Antibody mutants against a DUF433 domain-containing protein

The target is a DUF433 domain-containing protein from Chloroflexota: MLSFKTPTLPLKTDSKGTIRVGGTRVRLDTVVYAFNQGYTAEEILSQFPALELADIYGVISYYLNNREAVDGYIRQQEKEAAQIKEQLESRPGYQAFRQRLHNMKTKRN

The starting antibody Fv, with each chain numbered sequentially, is: VH: EVQLLESGGGLVQPGGSLRLSCAASGFTISKSTMMWVRQAPGKGLEWVSSIARGRDRTFYADTVKGRFTISRDNSKNTLYLQMNSLRAEDTAVYYCARTSPRIIRALDYWGQGTLVTVSS VL: QSALTQPASVSGSPGQSITISCTGTSSYVGDDYYVSWYQQHPGKAPKLMIYDVSKRPSGVSNRFSGSKSGNTASLTISGLQAEDEADYYCSSVRYRGEQVFGTGTKVTVL

Modelled complex:
């Protein structure tokens, strides 16, 4: 008798909110990129041999059925990364560093 | 040897249309993701459009979406960019470029480019 | 407001080493994100120098090396030569296949 149960997705969110595949450090978006470039799961495995083929197929299936959710995740990651960059660039040390680079650029012109 | 040769650039008025071609030799165009990248005079590089290997899935920069169409003719081993509703800010050198199976995240071969000038 | 920021110019004397930085957010340059580097001489097409952070394509001199630390990728040119005078662009890819290019750096050999 074949029993159907909801499979565990091969996706885990790390402490920084990054979604990674199959217990590896490979990101969800890395796999989706290669799929969107027209590569098969087997070709993706050859590029990222730490992955398991079943996990790559699981990610592709998830993306195809959840495009909006994956797009939303990527946009949220970009938004959070931009906010962190803005906070770092507002630090006094960073502003002094940026001013030094600007002055060097003007001197070289 | 891999070669990419762009053609079809020229002077066009705003609102006009042009079709760019990129003839490929030394590889089969359908086995590579192909891209158009442009560079306005004195400016940096800007990705315009991509067509995925094998499946003809297409992607566009927001600045050109709805106006430009990327396509390829595998029997002629040629990539195209149809550009409609051209604007002054579309003035640039347009490069054809590819990825390869070994280098999937970068553009390993580029053509020499074709100039598109949009002015009244 | 490019997602990848480079210094506008870097200069060095023949034989010196120079380093060009490319800084972005973690979603462009962070862990497991990949950066490539292109060289462009005036009037010429870009040429791929480094891909996947630190790999050289066939035919690229080992004087060119790439690295990454935190959210900054770096291209290092050792033994600087006159022909290295060019514009240099870093690049990263997005999950839908777009290439994102840095702001560009003009290298001048003194």
């Amino acid at each position: 008798m074949l029993s159907f149960k909801t499979p565990t997705l091969p996706l885990k969110t790390d402490s920084k909110g990054t979604i990674r595949v199959g217990g590896t450090r490979v990101r969800l978006d890395t796999v989706v990129y290669a799929f969107n470039q027209g590569y098969t799961a087997e070709e993706i495995l050859s590029q990222f041999p730490a992955l398991e083929l079943a996990d790559i197929y699981g990610v592709i299936s998830y993306y195809l059925n959840n495009r909006e959710a994956v797009d939303g995740y990527i946009r949220q990651q970009e938004k959070e990364a931009a906010q962190i960059k803005e906070q770092l660039e507002s630090r006094p040390g960073y502003q002094a560093f940026r001013q030094r680079l600007h002055n060097m650029k003007t001197k070289r012109n | 040897e891999v070669q990419l040769l762009e053609s079809g650039g020229g002077l066009v008025q705003p609102g006009g249309s042009l079709r760019l071609s990129c003839a490929a030799s030394g590889f089969t165009i359908s086995k590579s993701t192909m891209m158009w990248v442009r560079q306005a005079p004195g400016k940096g590089l800007e990705w315009v459009s991509s067509i995925a290997r094998g499946r003809d899935r297409t992607f566009y920069a927001d600045t050109v979406k709805g106006r430009f169409t990327i396509s390829r003719d595998n029997s002629k081993n040629t990539l195209y960019l149809q550009m409609n509703s051209l604007r002054a800010e579309d003035t640039a050198v347009y490069y054809c470029a590819r990825t390869s199976p070994r280098i999937i995240r970068a553009l390993d071969y580029w053509g020499q480019g074709t100039l598109v000038t949009v002015s009244s | 407001q490019s997602a990848l920021t480079q210094p506008a110019s870097v200069s060095g004397s023949p034989g010196q080493s120079i380093t060009i930085s490319c800084t972005g957010t973690s979603s462009y340059v962070g862990d497991d994100y990949y950066v490539s580097w292109y060289q462009q001489h005036p009037g010429k097409a870009p040429k791929l120098m480094i891909y996947d952070v630190s790999k050289r394509p066939s035919g690229v001199s080992n004087r060119f090396s790439g690295s990454k630390s935190g959210n900054t990728a770096s291209l290092t040119i050792s033994g600087l030569q006159a022909e290295d005078e060019a514009d240099y662009y870093c690049s990263s890819v997005r999950y839908r296949g777009e290439q994102v290019f840095g702001t560009g750096t003009k290298v001048t050999v003194l």

All structures and binding effects described here are computed predictions, and none has been measured.

What does heavy-chain Thr33Ser do to the starting antibody? It scores about level, so the start remains the template. Both side chains carry a hydroxyl, and neither antibody is placed reliably enough to read contacts.

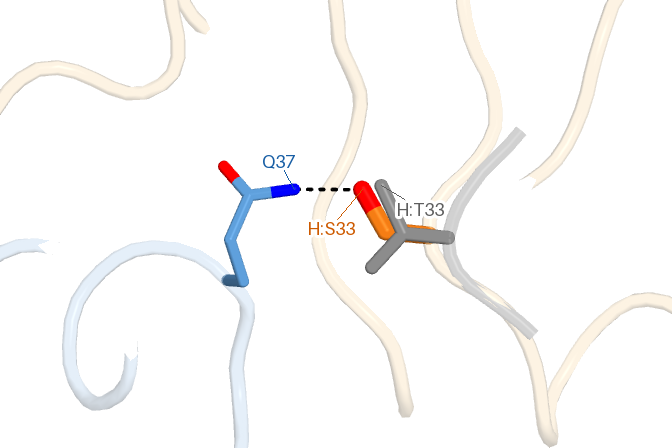
Heavy-chain Thr33Ser near target Gln37, with the old side chain gray, the new one orange and target residues blue. Here and below, any dashes link polar atoms that lie close in one sampled model; the discussion ignores those that don't recur across predictions.

How does heavy-chain Thr99Leu + Arg105Phe + light-chain Tyr34Phe fare? It outperforms in silico and becomes the template. A credible complex emerges, with Leu99 against target Gln37 and Tyr39, and Phe34 against target Phe48. Phe105 nestles among target Tyr33, Ala34, Gln37 and Tyr39, its backbone hydrogen-bonding to Tyr39. Hydrophobic side chains plausibly suit this aromatic patch, though no mutation can be credited alone.

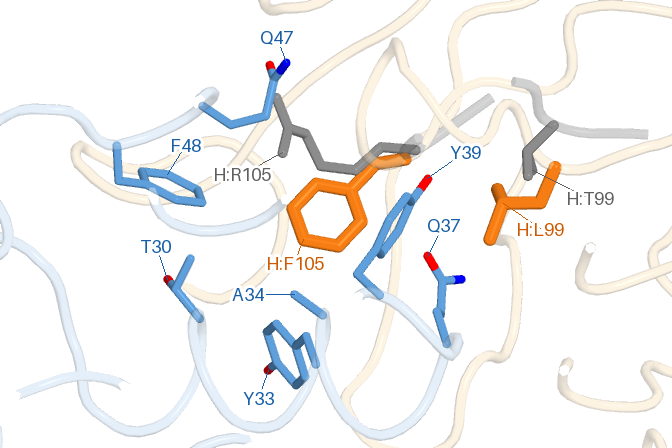
Heavy-chain Arg105Phe and Thr99Leu with target Tyr33, Ala34, Gln37 and Tyr39.

What follows from heavy-chain Ile104Pro + Phe105Arg + light-chain Arg94Leu? The mutant is far inferior by the score, and its placement is uncertain. It gives up Ile104's packing against target Tyr39, Gln47 and Phe48, the Phe105 ring, and Arg94's salt bridge to target Glu78. Proline may also distort the loop.

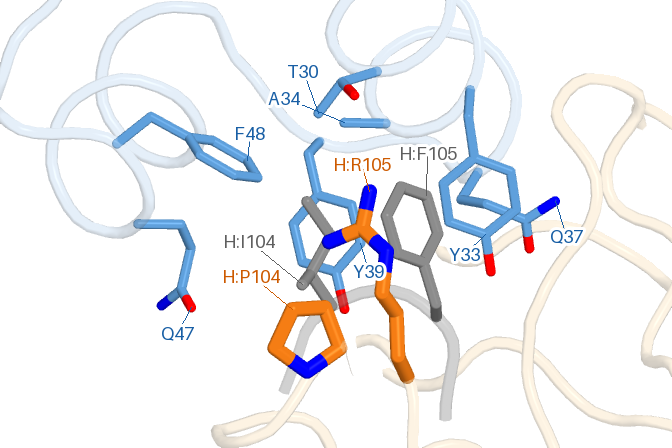
Heavy-chain Phe105Arg and Ile104Pro with target Tyr33, Tyr39, Gln47 and Phe48.

What about light-chain Tyr95His + Arg96Gln + Gly97Ala? These are together predicted to be advantageous and are carried forward. His95 keeps tyrosine's packing with target Tyr33, Asp71 and Ile74 and adds a hydrogen bond to Asp71. Gln96 forfeits a salt bridge to Asp71 but removes a positive charge near target Arg75, possibly easing repulsion. Ala97 rests against target Gln37, where glycine made a backbone hydrogen bond.

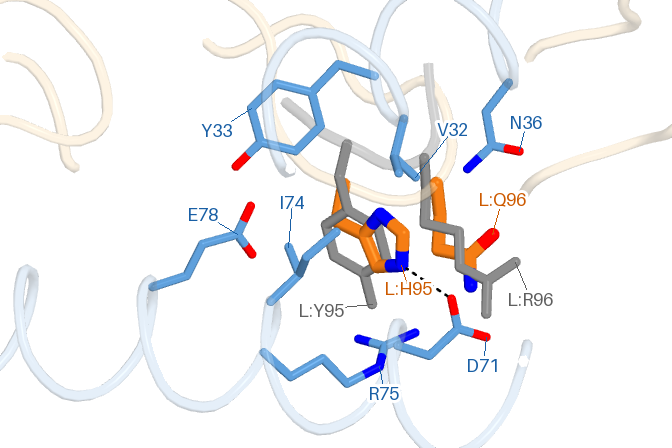
Light-chain Tyr95His and Arg96Gln with target Tyr33, Asp71, Ile74 and Arg75.

Where does heavy-chain Thr33Val + Phe59Ile + Phe105Tyr rank? It scores far below the template, with no dependable binding geometry. Valine lacks the hydroxyl that bonded to the backbone of target Gln37, isoleucine replaces a ring lying against target Asn36, and tyrosine adds a hydroxyl at closely surrounded position 105. Any of these could be responsible.

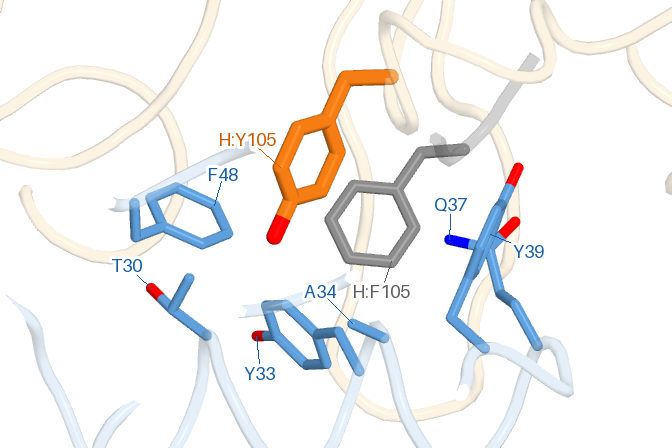
Heavy-chain Phe105Tyr with target Tyr33, Ala34, Gln37 and Tyr39.

What is the effect of heavy-chain Arg102Glu + Ile103Phe + light-chain His95Tyr? The set is predicted to be tolerated, and the template stands. Position 102 bonds to target Gln47 through its backbone, which may explain why charge reversal passes. Phe103 loses a backbone bond to target Tyr39, while Tyr95 trades hydrogen bonds with target Asp71 and Glu78 for ones with Asn36 and Arg75. New light-chain bonds to target Arg20 and Arg27 may offset the losses.

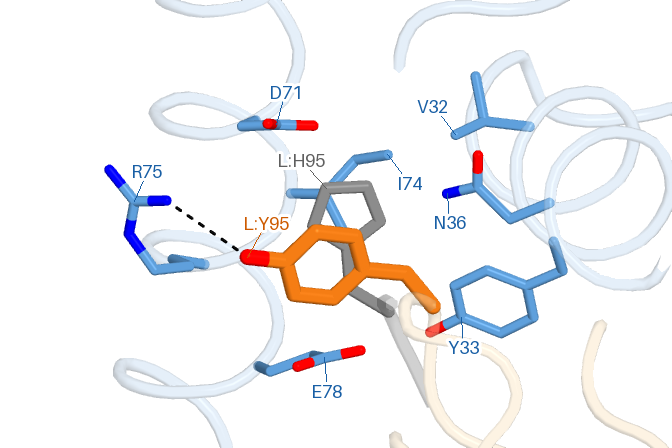
Light-chain His95Tyr with target Asn36, Asp71, Arg75 and Glu78.

How does heavy-chain Leu99Met + light-chain Ser27Asn + Arg94Leu compare? It underperforms in silico. Met99 and Asn27 preserve their predecessors' contacts, but Leu94, although still against target Glu78, cannot form the salt bridge. Heavy-chain hydrogen bonds to target Gly38 and Tyr39 also vanish as others form at Gln37, so the missing charge is only one candidate cause.

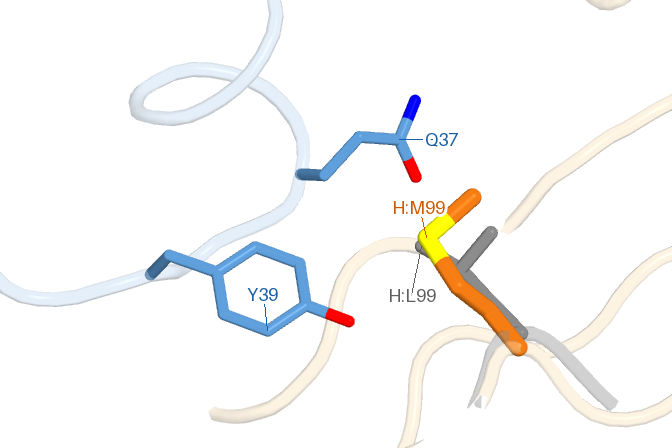
Heavy-chain Leu99Met with target Gln37 and Tyr39.

What happens with light-chain Ser27Glu + Phe34Tyr + Val93Asp? The predicted effect is strongly negative, and the docking becomes unreliable. Ser27 had used its backbone to bond with target Arg27, while Phe34 lay against target Thr30 and Phe48, and Val93 against target Tyr33. A hydroxyl and a carboxylate probably fit those packing sites poorly.

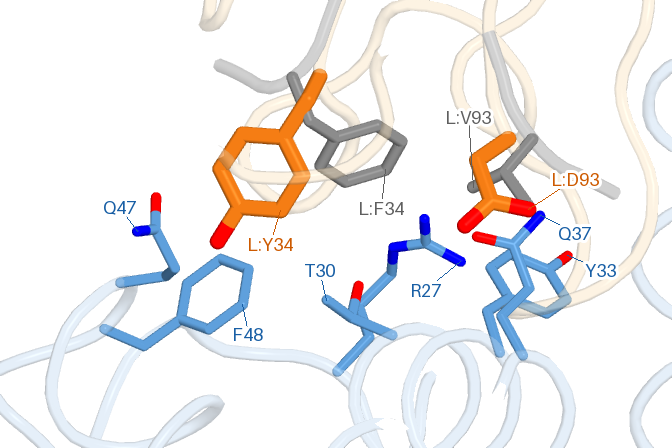
Light-chain Phe34Tyr and Val93Asp, overlaid on the template's pose, with target Thr30, Tyr33 and Phe48.

And light-chain Ala97Leu by itself? It scores below the template and has no trustworthy placement. Alanine's methyl sat directly against target Gln37. Since glycine and alanine both allow a defined complex, leucine is probably too bulky.

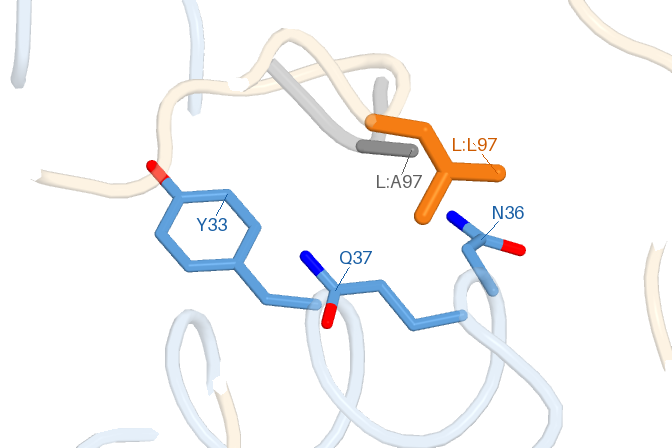
Light-chain Ala97Leu with target Tyr33, Asn36 and Gln37.

What comes of heavy-chain Leu99Phe + Phe105Lys + light-chain Ala97Leu? The combination is predicted to be severely damaging, leaving the complex unresolved. Beyond Leu97, already unfavorable alone, Phe99 may crowd target Gln37 and Tyr39, and Lys105 brings a charge where a ring met target Tyr33 and Ala34.

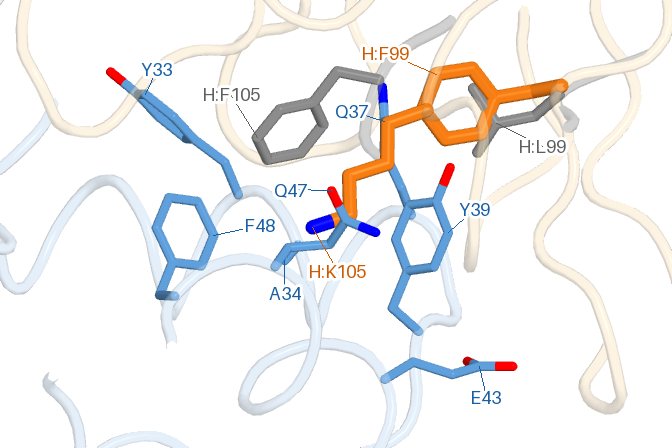
Heavy-chain Phe105Lys and Leu99Phe, overlaid on the template's pose, with target Tyr33, Ala34, Gln37 and Tyr39.

How is heavy-chain Phe105Tyr + light-chain Val93Ala + Glu98Ser rated? It underperforms by a wide margin in silico and finds no convincing orientation. Glu98 only grazed target Gln37, so suspicion falls on the other two positions, which both contacted target Tyr33. Alanine offers less surface, and Tyr105's hydroxyl may not fit.

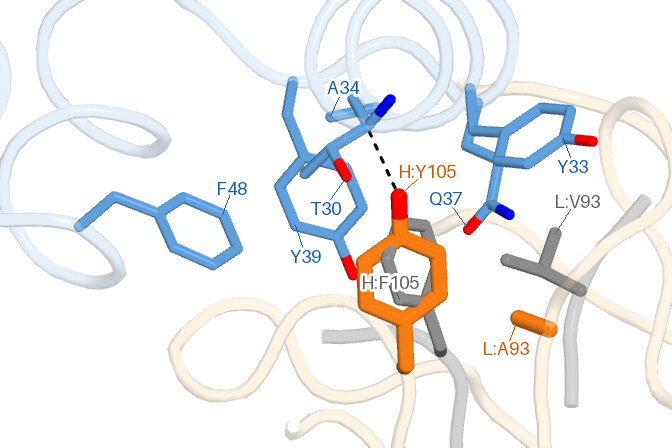
Heavy-chain Phe105Tyr and light-chain Val93Ala with target Tyr33, Ala34 and Gln37.

What does heavy-chain Thr33Ser + Pro101His + light-chain Ser26Gln bring? The mutant is superior by the score and takes over as template. Ser33 retains the hydrogen bond to the backbone of target Gln37. His101 brushes target Tyr39 as well as Glu43, and position 26 still has no stable contact. The contacts leave the gain unexplained, especially as light-chain Arg94 loses its salt bridge to target Glu78.

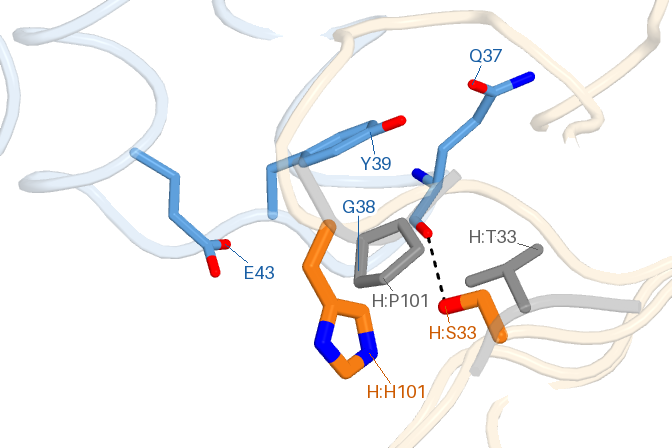
Heavy-chain Thr33Ser and Pro101His with target Gln37, Tyr39 and Glu43.

Where does heavy-chain Ala52Asn + Phe59Thr + Ser100Thr land? It scores far below the template, and its position on the target is doubtful. Ala52 skimmed target residues 36 to 38, Phe59 covered target Asn36, and Ser100's backbone bonded to target Tyr39. Losing the ring or adding bulk at the small positions could each disturb the fit.

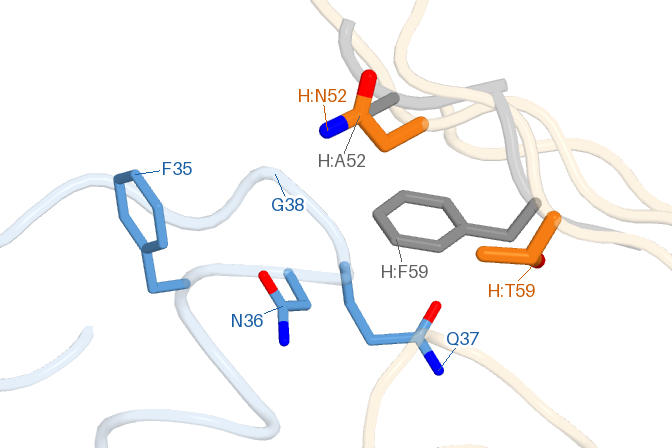
Heavy-chain Ala52Asn and Phe59Thr with target Asn36, Gln37 and Gly38.

What does heavy-chain Ala106Ile do alone? The predicted effect is positive, and the mutation is kept. Either residue makes only glancing contact with target Tyr39. Light-chain Phe34 gains packing with target Thr30, while heavy-chain Leu99 and Ile103 lose contacts with Tyr39. The benefit may be indirect, perhaps through loop shape.

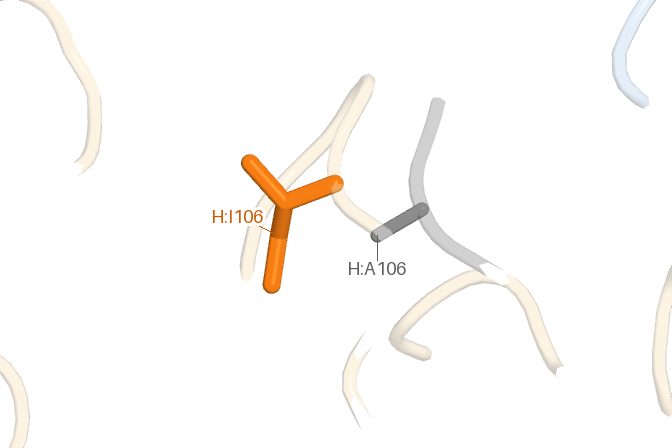
Heavy-chain Ala106Ile, with no target residue near enough to draw.

How does light-chain Gln99Thr perform? It scores about the same, so the template is unchanged. The shorter threonine loses glutamine's hydrogen bond to target Gln37, and light-chain links to target Lys85 and Arg20 also disappear. These bonds appear dispensable here.

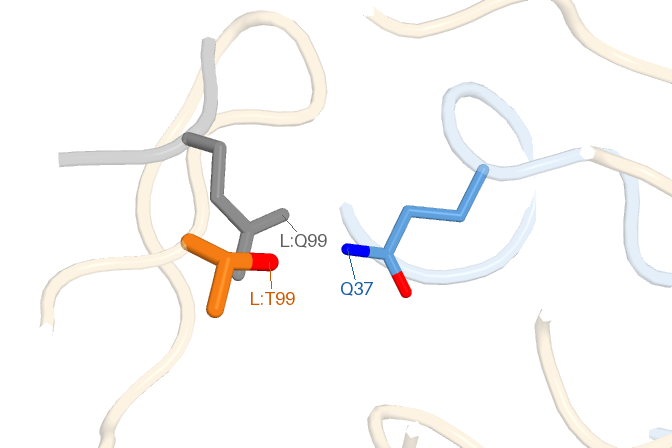
Light-chain Gln99Thr with target Gln37.

What is predicted for light-chain Glu98Arg? The effect is essentially neutral, and the mutation is not adopted. Both side chains lie at the fringe of target Gln37, probably too peripheral for charge to matter. Heavy-chain Phe105 loses its packing with Gln37 at no evident cost.

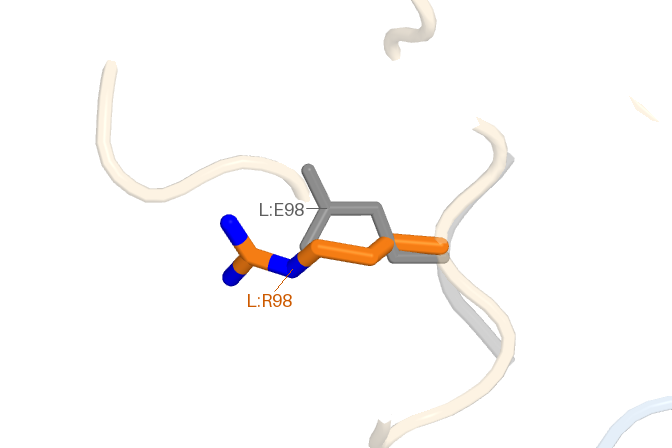
Light-chain Glu98Arg, with no target residue near enough to draw.

What results from heavy-chain Arg55Gly + light-chain Tyr28Asp + Asp32Ala? The mutant scores above the template and replaces it. Position 55 has no lasting contact either way, Asp28 drops tyrosine's faint contacts with target Gln77 and Glu80, and Ala32 surrenders a salt bridge to target Arg27. Elsewhere, heavy-chain Met35 meets target Gln37, and light-chain Thr25 and Ser27 engage target Ala82 and Arg27, respectively. Other contacts lapse, so a modest reseating is only a possible explanation.

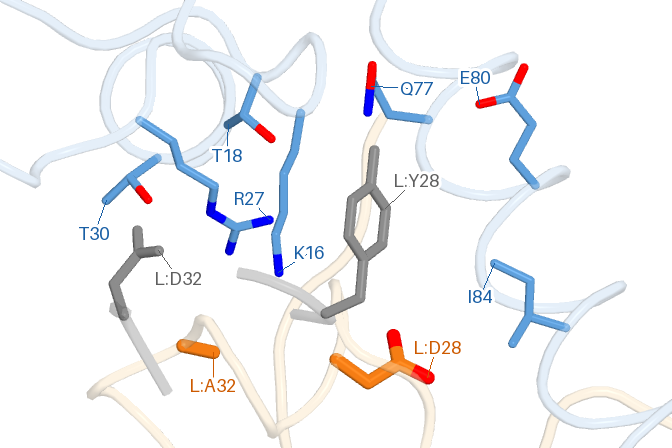
Light-chain Asp32Ala and Tyr28Asp with target Arg27, Gln77 and Glu80.

How does heavy-chain Met35His + light-chain Ala32Leu + Gln99Thr turn out? It is far inferior by the score, and the antibody shifts on the target. His35 loses most of methionine's contact with target Gln37, Thr99 loses the hydrogen bond to it, and Leu32 holds no contact. Light-chain backbone bonds to target Arg27 also break. Gln99Thr was tolerated earlier, which points toward the other mutations or the combination.

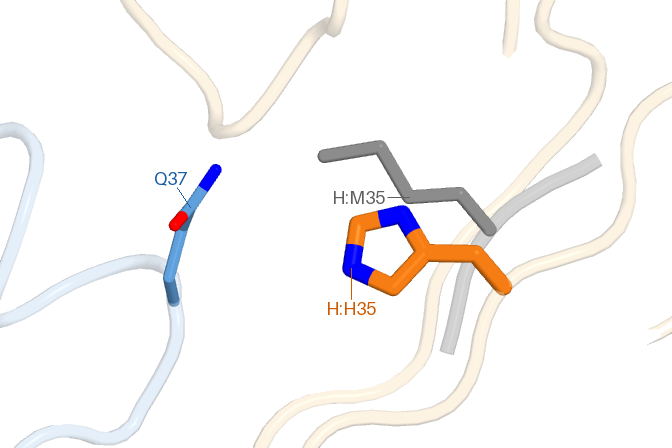
Heavy-chain Met35His with target Gln37.

The best design overall is therefore the template that acquired heavy-chain Arg55Gly + light-chain Tyr28Asp + Asp32Ala. It scores far above the start, with a confidently predicted interface: VH: EVQLLESGGGLVQPGGSLRLSCAASGFTISKSSMMWVRQAPGKGLEWVSSIARGGDRTFYADTVKGRFTISRDNSKNTLYLQMNSLRAEDTAVYYCARLSHRIIFILDYWGQGTLVTVSS VL: QSALTQPASVSGSPGQSITISCTGTQSDVGDAYFVSWYQQHPGKAPKLMIYDVSKRPSGVSNRFSGSKSGNTASLTISGLQAEDEADYYCSSVRHQAEQVFGTGTKVTVL

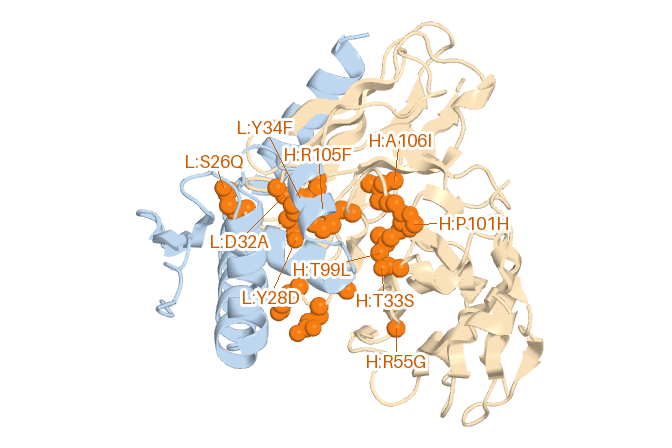
The final complex, with the target pale blue, the antibody pale orange and side chains differing from the start as orange spheres.

The predictions favor hydrophobic coverage of the target surface around Tyr33, Ala34, Gln37, Tyr39 and Phe48, supplied by heavy-chain Leu99, Ile104 and Phe105 and light-chain Phe34 and Val93. Around target residues 35 to 38, they favor a small hydroxyl at heavy-chain 33, methionine at 35, an aromatic ring at 59 and a small residue at light-chain 97. Isoleucine is preferred to alanine at heavy-chain 106, despite little direct contact.

Polar contacts flank this center. Light-chain His95 bonds to target Asp71, with tyrosine a plausible alternative, and light-chain Arg94 lies against target Glu78. Salt bridges join heavy-chain Arg53 to target Glu43 and light-chain Asp31 to target Arg20. Charge seems flexible at heavy-chain 102 and light-chain 98.

The predictions argue most directly against leucine at light-chain 97. They also disfavor charge or a hydroxyl at heavy-chain 105 and the replacement of heavy-chain Phe59 or light-chain Val93 and Arg94, although those mutations were only tried in combinations.